# Designing a minibinder against an Aha1-like domain

The target was the Activator of Hsp90 ATPase homologue 1/2-like C-terminal domain-containing protein from unclassified Deltaproteobacteria.

Target sequence: MSLPAADIQSYTLSLTRDFNAPREKVFQAWTDPEILMKWFGPKGVTTESAQIDLKVGGKYQYTLKLPDGQIATHQGEYREIDPPNKLVFTGILDGQGCEGSAGLYAETVITIEFEDMGSSTRLTLTHDFLPTEASKESHAFGWNGSFDCLAEVLA

Starting binder, 92 residues: DEERKKEIVDREIEELEELIEKFEEEKDELDIEEIKRYYNFIAYIFAGLFIFAIVYLDDEENREEAKESAAEFNAVMEYIKEVMEEKEKEEQ

The two are predicted to dock like this:
Amino acid sequence: MSLPAADIQSYTLSLTRDFNAPREKVFQAWTDPEILMKWFGPKGVTTESAQIDLKVGGKYQYTLKLPDGQIATHQGEYREIDPPNKLVFTGILDGQGCEGSAGLYAETVITIEFEDMGSSTRLTLTHDFLPTEASKESHAFGWNGSFDCLAEVLA
Amino acid sequence: DEERKKEIVDREIEELEELIEKFEEEKDELDIEEIKRYYNFIAYIFAGLFIFAIVYLDDEENREEAKESAAEFNAVMEYIKEVMEEKEKEEQ
Repeated sequence: MSLPAADIQSYTLSLTRDFNAPREKVFQAWTDPEILMKWFGPKGVTTESAQIDLKVGGKYQYTLKLPDGQIATHQGEYREIDPPNKLVFTGILDGQGCEGSAGLYAETVITIEFEDMGSSTRLTLTHDFLPTEASKESHAFGWNGSFDCLAEVLA
Repeated sequence: DEERKKEIVDREIEELEELIEKFEEEKDELDIEEIKRYYNFIAYIFAGLFIFAIVYLDDEENREEAKESAAEFNAVMEYIKEVMEEKEKEEQ
């Protein structure tokens, strides 16, 4: 009887951030492609297009222009949609320096929970299945940079 | 700051190298799904490292070093893909 294969360690990032907007507006900023394009990505990154099929099993794709002009893609599939409380979706990040094929990447999973704090929203982001401890820190930079831009849009 | 961002990049490269070394040590004992997990993790690290360097490293020398390190892993990705394809043939 053969034993199960050895597991590769994966990592989870958790971030919490308060936004001065009701849950419905914060949820809309994540789900309306016209609003998402205004904020997604840290300063220096521009979202050039966003396609969102907002249903379980629906796909999304954000095309990002990096500061040096290179293109990156953030894409995935929705797994749970509970407006205005929760989103769960897979995430694959692909850049010009990586020639890997679609469908071979291990999907990460992003969970966003929107907690009603009265006139504001507490957003908790959980990013599962990251490949390294260091990737938790690098992704925290990316998400916090995007959250700075989201806060500006919601103001 | 730039020093902290460079340390993240260096640690990511170190963890990537450790993962590749572990793959090399174990590859003959892995099944297809395990090889795919190695491939996918390594590919994700590679893409993330390259993008992080472009977006967050301000020092041109640091940015170019990270981009060069990331580019060197293309050959690793092709190698792992070949190992995976060989395993697929064995399971036919």

The site included a target helix bearing Ser138, His139 and Phe141, strands bearing Leu66 and Leu93, and loops around Ile8, Ala106 and Pro131. The binder met it with helices 1 and 2.

None of these binders was made or assayed; all structures and outcomes were computed. Each variant was compared with the template, the best design up to that point. Below, residues belong to the binder unless marked as the target's.

## 1. Leu19→Lys

Leu19, in helix 1, only grazed target Ile8. Incorporating lysine was predicted to reduce affinity. Lys19 hydrogen-bonded to the backbone of target Pro131, perhaps too little compensation for partly burying a charge.

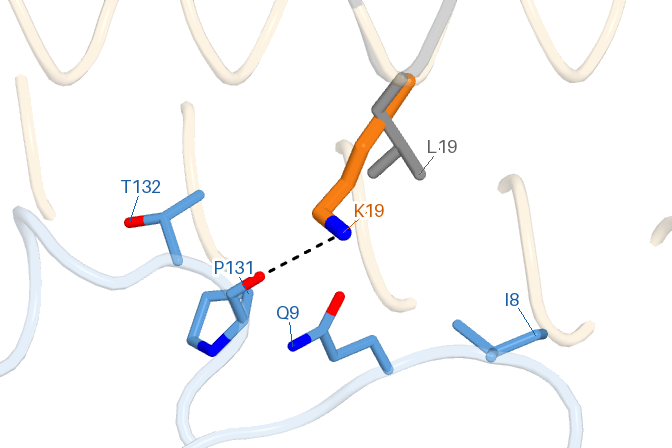
Leu19→Lys near target Ile8 and Pro131, with the old side chain gray, the new one orange and target residues blue. Throughout, dashed lines are the polar contacts of just the one model drawn; some don't hold up in repeat predictions, and the text doesn't count them.

## 2. Val55→Trp

Val55, in helix 2, rested against target Val45. Predicted affinity for the tryptophan variant fell sharply. The indole lay against target Leu66 and Pro67 instead, suggesting that it was too large for the valine's niche.

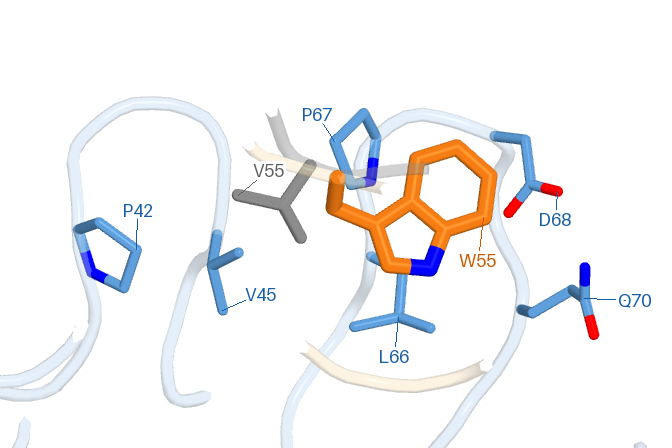
Val55→Trp with target Val45, Leu66 and Pro67.

## 3. Tyr38→Trp

Tyr38, in helix 2, covered target Ile8. With tryptophan, computed binding came out weaker than for the template. Trp38 met target Leu3 instead, apparently a poor exchange for the original hydrophobic contact.

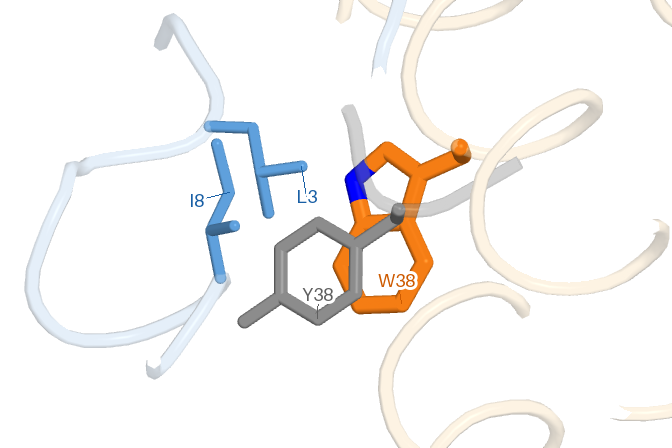
Tyr38→Trp with target Leu3 and Ile8.

## 4. Tyr38→Leu + Ala43→Ile + Phe50→Trp

Along helix 2, Tyr38 touched target Ile8, Ala43 had no lasting partner, and Phe50 met target Gln70 and Gly97. After these changes, modelled affinity was lower. Ile43 reached target Ser101 and Trp50 met target Leu66, Gln70 and Gly95, but Leu38 lost contact, which may have outweighed those additions.

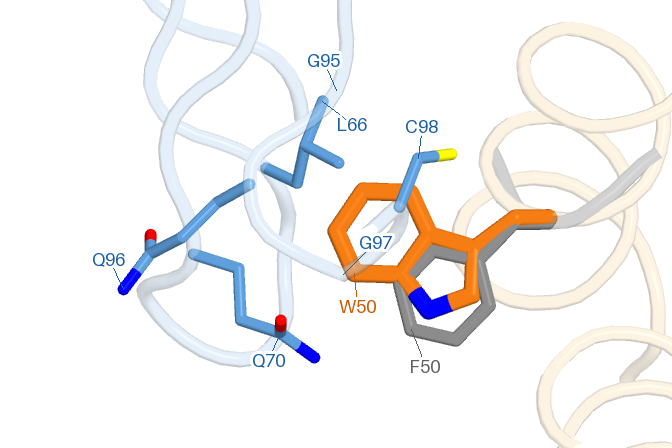
Phe50→Trp with target Leu66, Gln70 and Gly95.

## 5. Gly48→Asp

Gly48, in helix 2, made no consistent contact. According to the prediction, the aspartate variant bound better than the template. Asp48 hydrogen-bonded to target Ser138 and His139, probably satisfying polar groups that glycine could not reach. This variant became the template.

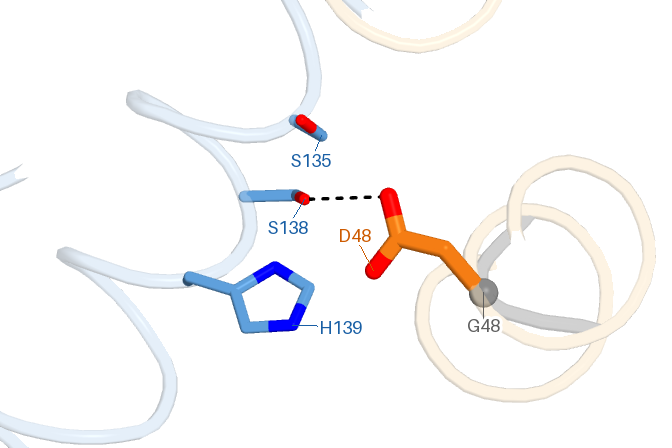
Gly48→Asp with target Ser135, Ser138 and His139.

## 6. Glu12→Tyr + Phe50→Tyr + Ile51→Glu

Glu12, in helix 1, hydrogen-bonded to target Thr132. Phe50 touched target Gln70, and Ile51 sat among target Leu66, Ala72 and Leu93. For this variant, the modelled interface bound far worse. Tyr12, Tyr50 and Glu51 hydrogen-bonded to target Ser138, Asp68 and His74, respectively. Placing a carboxylate in a hydrophobic patch was a likely cost, though not tested alone.

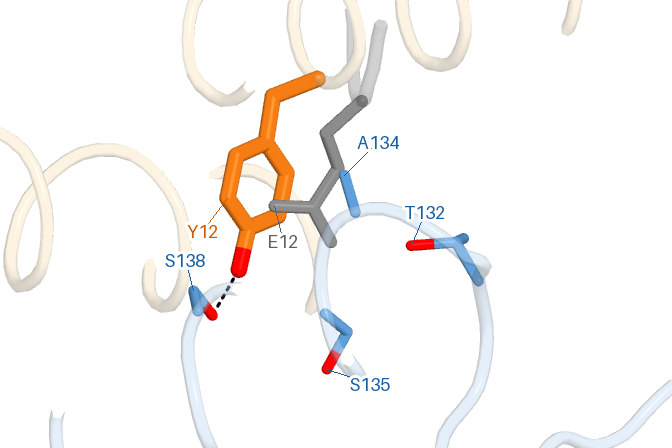
Glu12→Tyr with target Thr132 and Ser138.

## 7. Asn40→Ala + Phe41→Tyr + Tyr44→Ser

In helix 2, Asn40 hydrogen-bonded to the backbone of target Leu104 and Tyr105. Phe41 touched target Ile8, Ser10, Ala106 and Pro131, while Tyr44 lay against target Leu130 and hydrogen-bonded to target His139. Incorporating the changes left predicted affinity about level. Ala40's backbone and Ser44 both bonded to the backbone of target Ala106, possibly offsetting the lost ring.

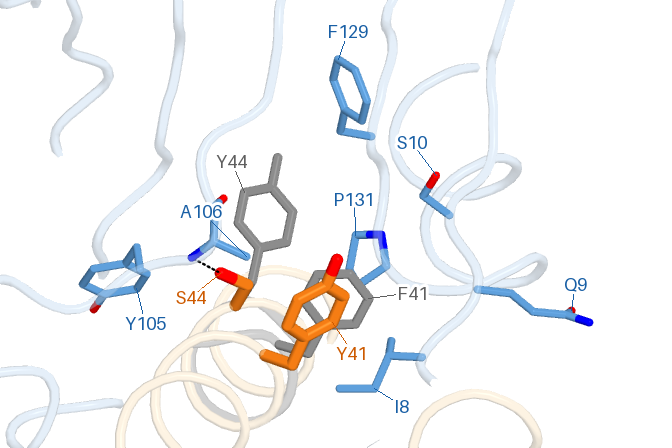
Tyr44→Ser + Phe41→Tyr with target Ile8, Ala106 and Pro131.

## 8. Glu12→Gln + Phe41→Tyr + Ala47→Leu

Glu12 bonded to target Thr132, Phe41 bridged target loops, and Ala47 in helix 2 brushed target Leu93 through Gly95. Predicted affinity dropped steeply. Leu47 packed more closely, but Gln12 lost the hydrogen bond and Tyr41 left target Ser10 and Ala106. Those losses, or crowding by leucine, could have been responsible.

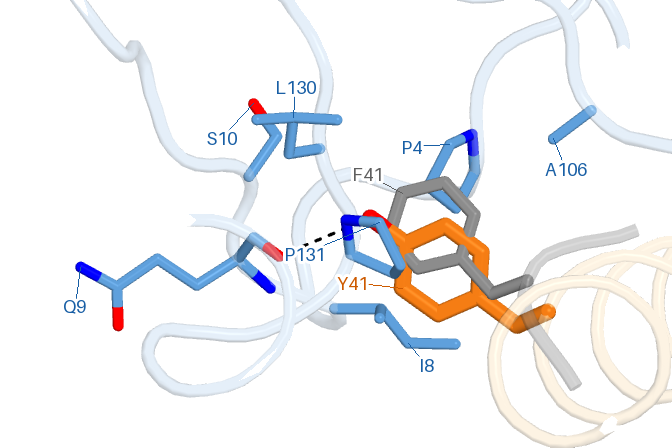
Phe41→Tyr with target Ile8, Ser10, Ala106 and Pro131.

## 9. Lys5→Leu + Lys22→Arg + Ile45→Ala

In helix 1, Lys5 touched target Phe141 and Lys22 bonded to the backbone of target Asp7. Ile45, in helix 2, met target Pro131 and Thr132. With these changes, computed binding came out stronger. Leu5 and Arg22 kept the same partners, while Ala45 retained only the proline. Leucine plausibly suited the aromatic neighbor better than lysine did, but no change was isolated. All three entered the template.

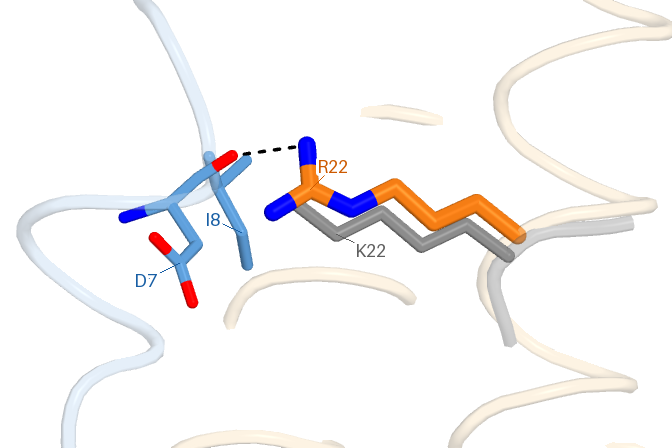
Lys22→Arg with target Asp7 and Ile8.

## 10. Arg11→Lys + Glu12→Met + Tyr44→Ser

Arg11, in helix 1, formed a salt bridge with target Glu137; Glu12 and Tyr44 bonded to target Thr132 and His139, respectively. Afterward, expected affinity was about the same. Those interactions disappeared, but Met12 packed against target Ala134 and Ser138 and Ser44 bonded to the backbone of target Ala106, perhaps compensating.

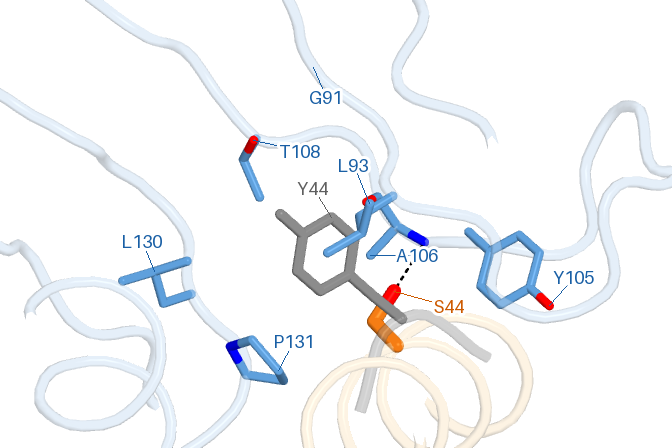
Tyr44→Ser with target Ala106, Leu130 and Pro131.

## 11. Arg4→Ala + Ala45→Lys + Phe50→Trp

Arg4, in helix 1, paired with target Glu137 and leaned on target Phe141. Ala45 touched target Pro131, and Phe50 target Gln70. The prediction had this variant binding worse than the template. Lys45 bonded to target Thr132 and Trp50 spread further, but Ala4 reached nothing. The lost salt bridge or the added bulk may have hurt.

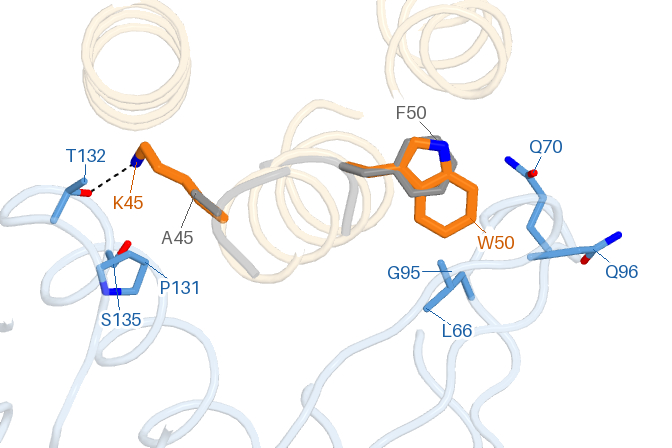
Phe50→Trp + Ala45→Lys with target Gln70, Pro131 and Thr132.

## 12. Glu26→Asn

Glu26, in helix 1, had no regular target partner. With asparagine, the modelled interface bound about equally well. Asn26 touched target Ala5, a contact probably too peripheral to matter.

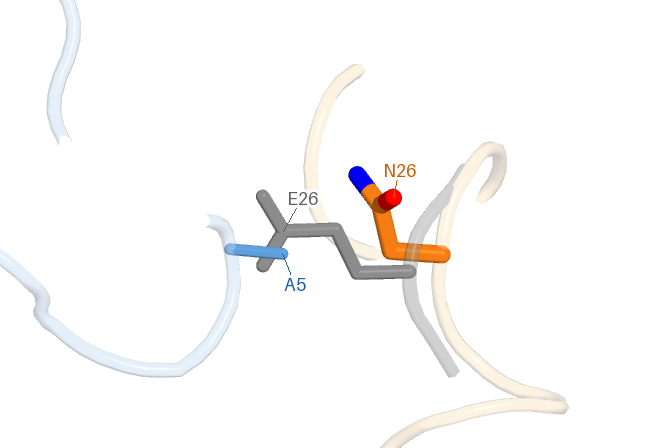
Glu26→Asn with target Ala5.

## 13. Glu12→Met + Phe52→Asn + Tyr56→Val

Glu12 bonded to target Thr132. In helix 2, Phe52 and Tyr56 both packed against target Phe141, with Tyr56 also bonding to its backbone and touching target Pro42. Incorporating the changes was predicted to reduce affinity greatly. Asn52 and Val56 scarcely reached the target. Met12 packed as in variant 10, so losing the rings was the likelier cause.

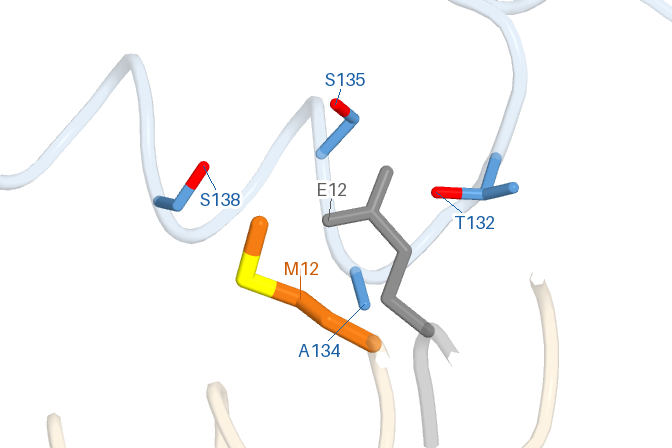
Glu12→Met with target Thr132, Ala134 and Ser138.

## 14. Asn40→Ala + Tyr44→Ser + Ile54→Ala

Asn40 now bonded to target Glu107, Tyr44 lay among target Leu93, Leu130 and His139, and Ile54 in helix 2 touched target Leu66 and Asp68. Predicted affinity went up. Ala40 and Ser44 bonded to the backbone of target Ala106, while Ala54 made only glancing contact. Smaller side chains may have let the helix seat better. However, variant 7 shared the first two changes without gaining, so the accompanying changes or the template apparently mattered. All three were carried forward.

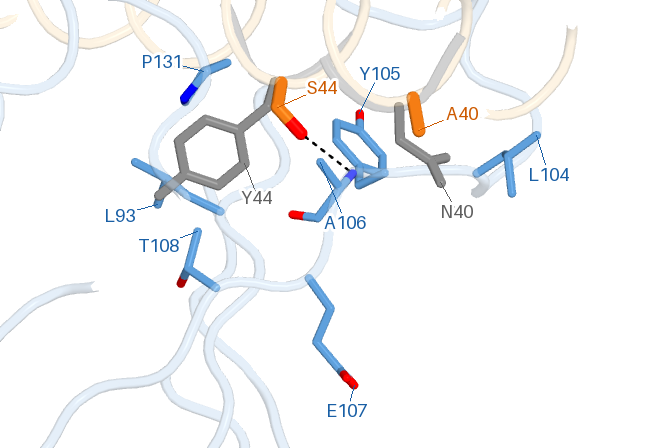
Tyr44→Ser + Asn40→Ala with target Tyr105, Ala106 and Glu107.

## 15. Ile8→Phe + Glu15→Ser + Arg22→Ile

In helix 1, binder Ile8 touched target Glu137 and Phe141. Glu15 bonded to the target backbone at Glu133 and Ala134, as Arg22 did at Asp7. With these changes, computed binding came out much weaker. Phe8 left target Phe141, Ser15 lost contact, and Ile22 met target Leu3. Glutamate had probably capped the start of the target helix, which serine was too short to reach, though any of the changes could have contributed.

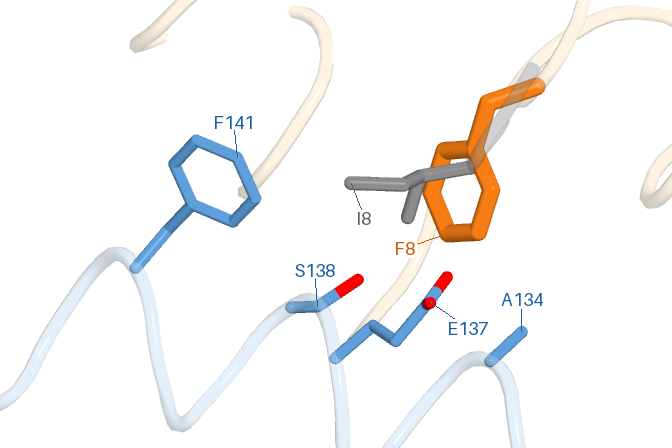
Binder Ile8→Phe with target Ala134, Glu137 and Phe141.

## 16. Tyr56→Phe

Tyr56 touched target Pro42 and Phe141, hydrogen-bonding to the latter's backbone. After the change, modelled affinity was essentially the same. Phe56 kept both neighbors and added target Gly142, suggesting that the ring mattered more than the hydroxyl.

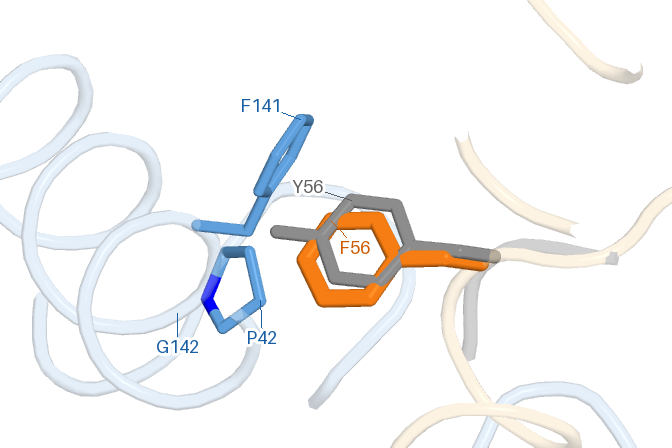
Tyr56→Phe with target Pro42, Phe141 and Gly142.

## 17. Ile8→Leu + Tyr38→Phe + Tyr56→Phe

Binder Ile8 and Tyr56 both touched target Phe141, while Tyr38 met target Ala6 and Ile8. According to the prediction, this variant bound much like the template. Leu8 added target Ala134 and Ser138, and both rings kept their main partners, so similar hydrophobic shapes apparently sufficed.

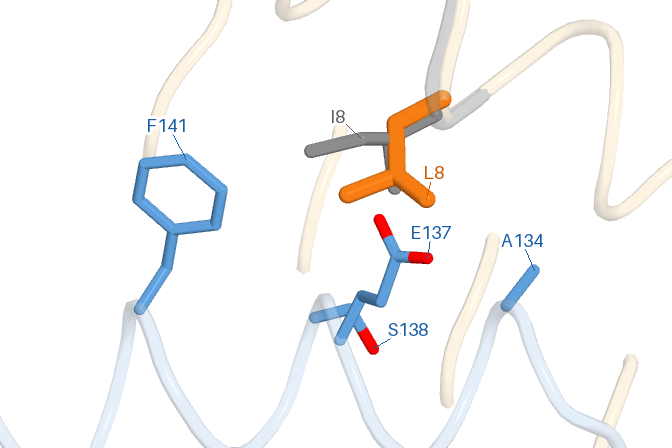
Binder Ile8→Leu with target Ala134, Ser138 and Phe141.

## 18. Tyr38→Phe

Tyr38 lay against target Ala6 and Ile8. For the phenylalanine variant, the computed interface bound about as well. Phe38 touched target Ala5 and Ile8. Unlike tryptophan and leucine, it preserved the isoleucine contact, probably this position's main contribution.

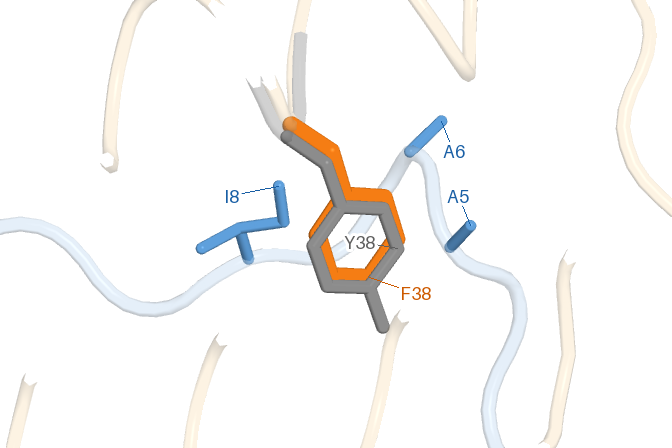
Tyr38→Phe with target Ala5, Ala6 and Ile8.

## The final design and what the target favored

Variant 14 was the best overall, with predicted binding far better than at the start. It carried Lys5→Leu + Lys22→Arg + Asn40→Ala + Tyr44→Ser + Ile45→Ala + Gly48→Asp + Ile54→Ala.

Final sequence: DEERLKEIVDREIEELEELIERFEEEKDELDIEEIKRYYAFIASAFADLFIFAAVYLDDEENREEAKESAAEFNAVMEYIKEVMEEKEKEEQ

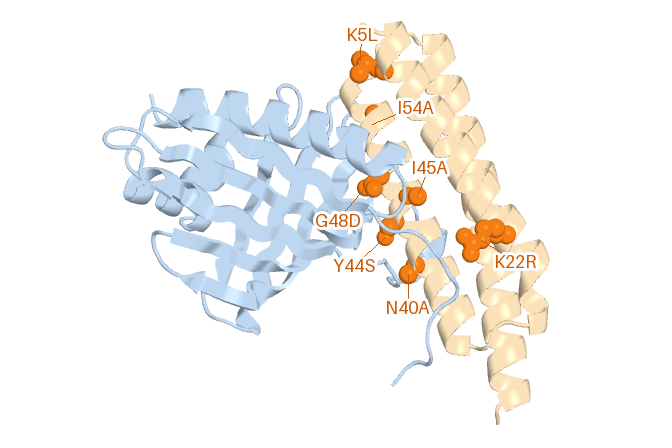
The final complex, with the target pale blue, the binder pale orange and side chains that differ from the start as orange spheres.

The predictions favored hydrophobic side chains around target Phe141: aliphatic at binder positions 5 and 8, aromatic at 52 and 56. They also favored tyrosine or phenylalanine at 38 against target Ile8, Phe41 between the loops, Ile51 on the hydrophobic strands and a compact Val55. The preferred polar contacts ran from Asp48 to target His139, from Glu15 and Arg22 to the target backbone, and from Arg4 to target Glu137. Small residues suited 40, 44, 45 and 54, although these preferences, like many of the others, came from combined changes.

The predictions disfavored tryptophan at 38 or 55 and lysine at 19, along with combinations that put tryptophan at 50, placed a charge at 51 or removed the rings at 52 and 56.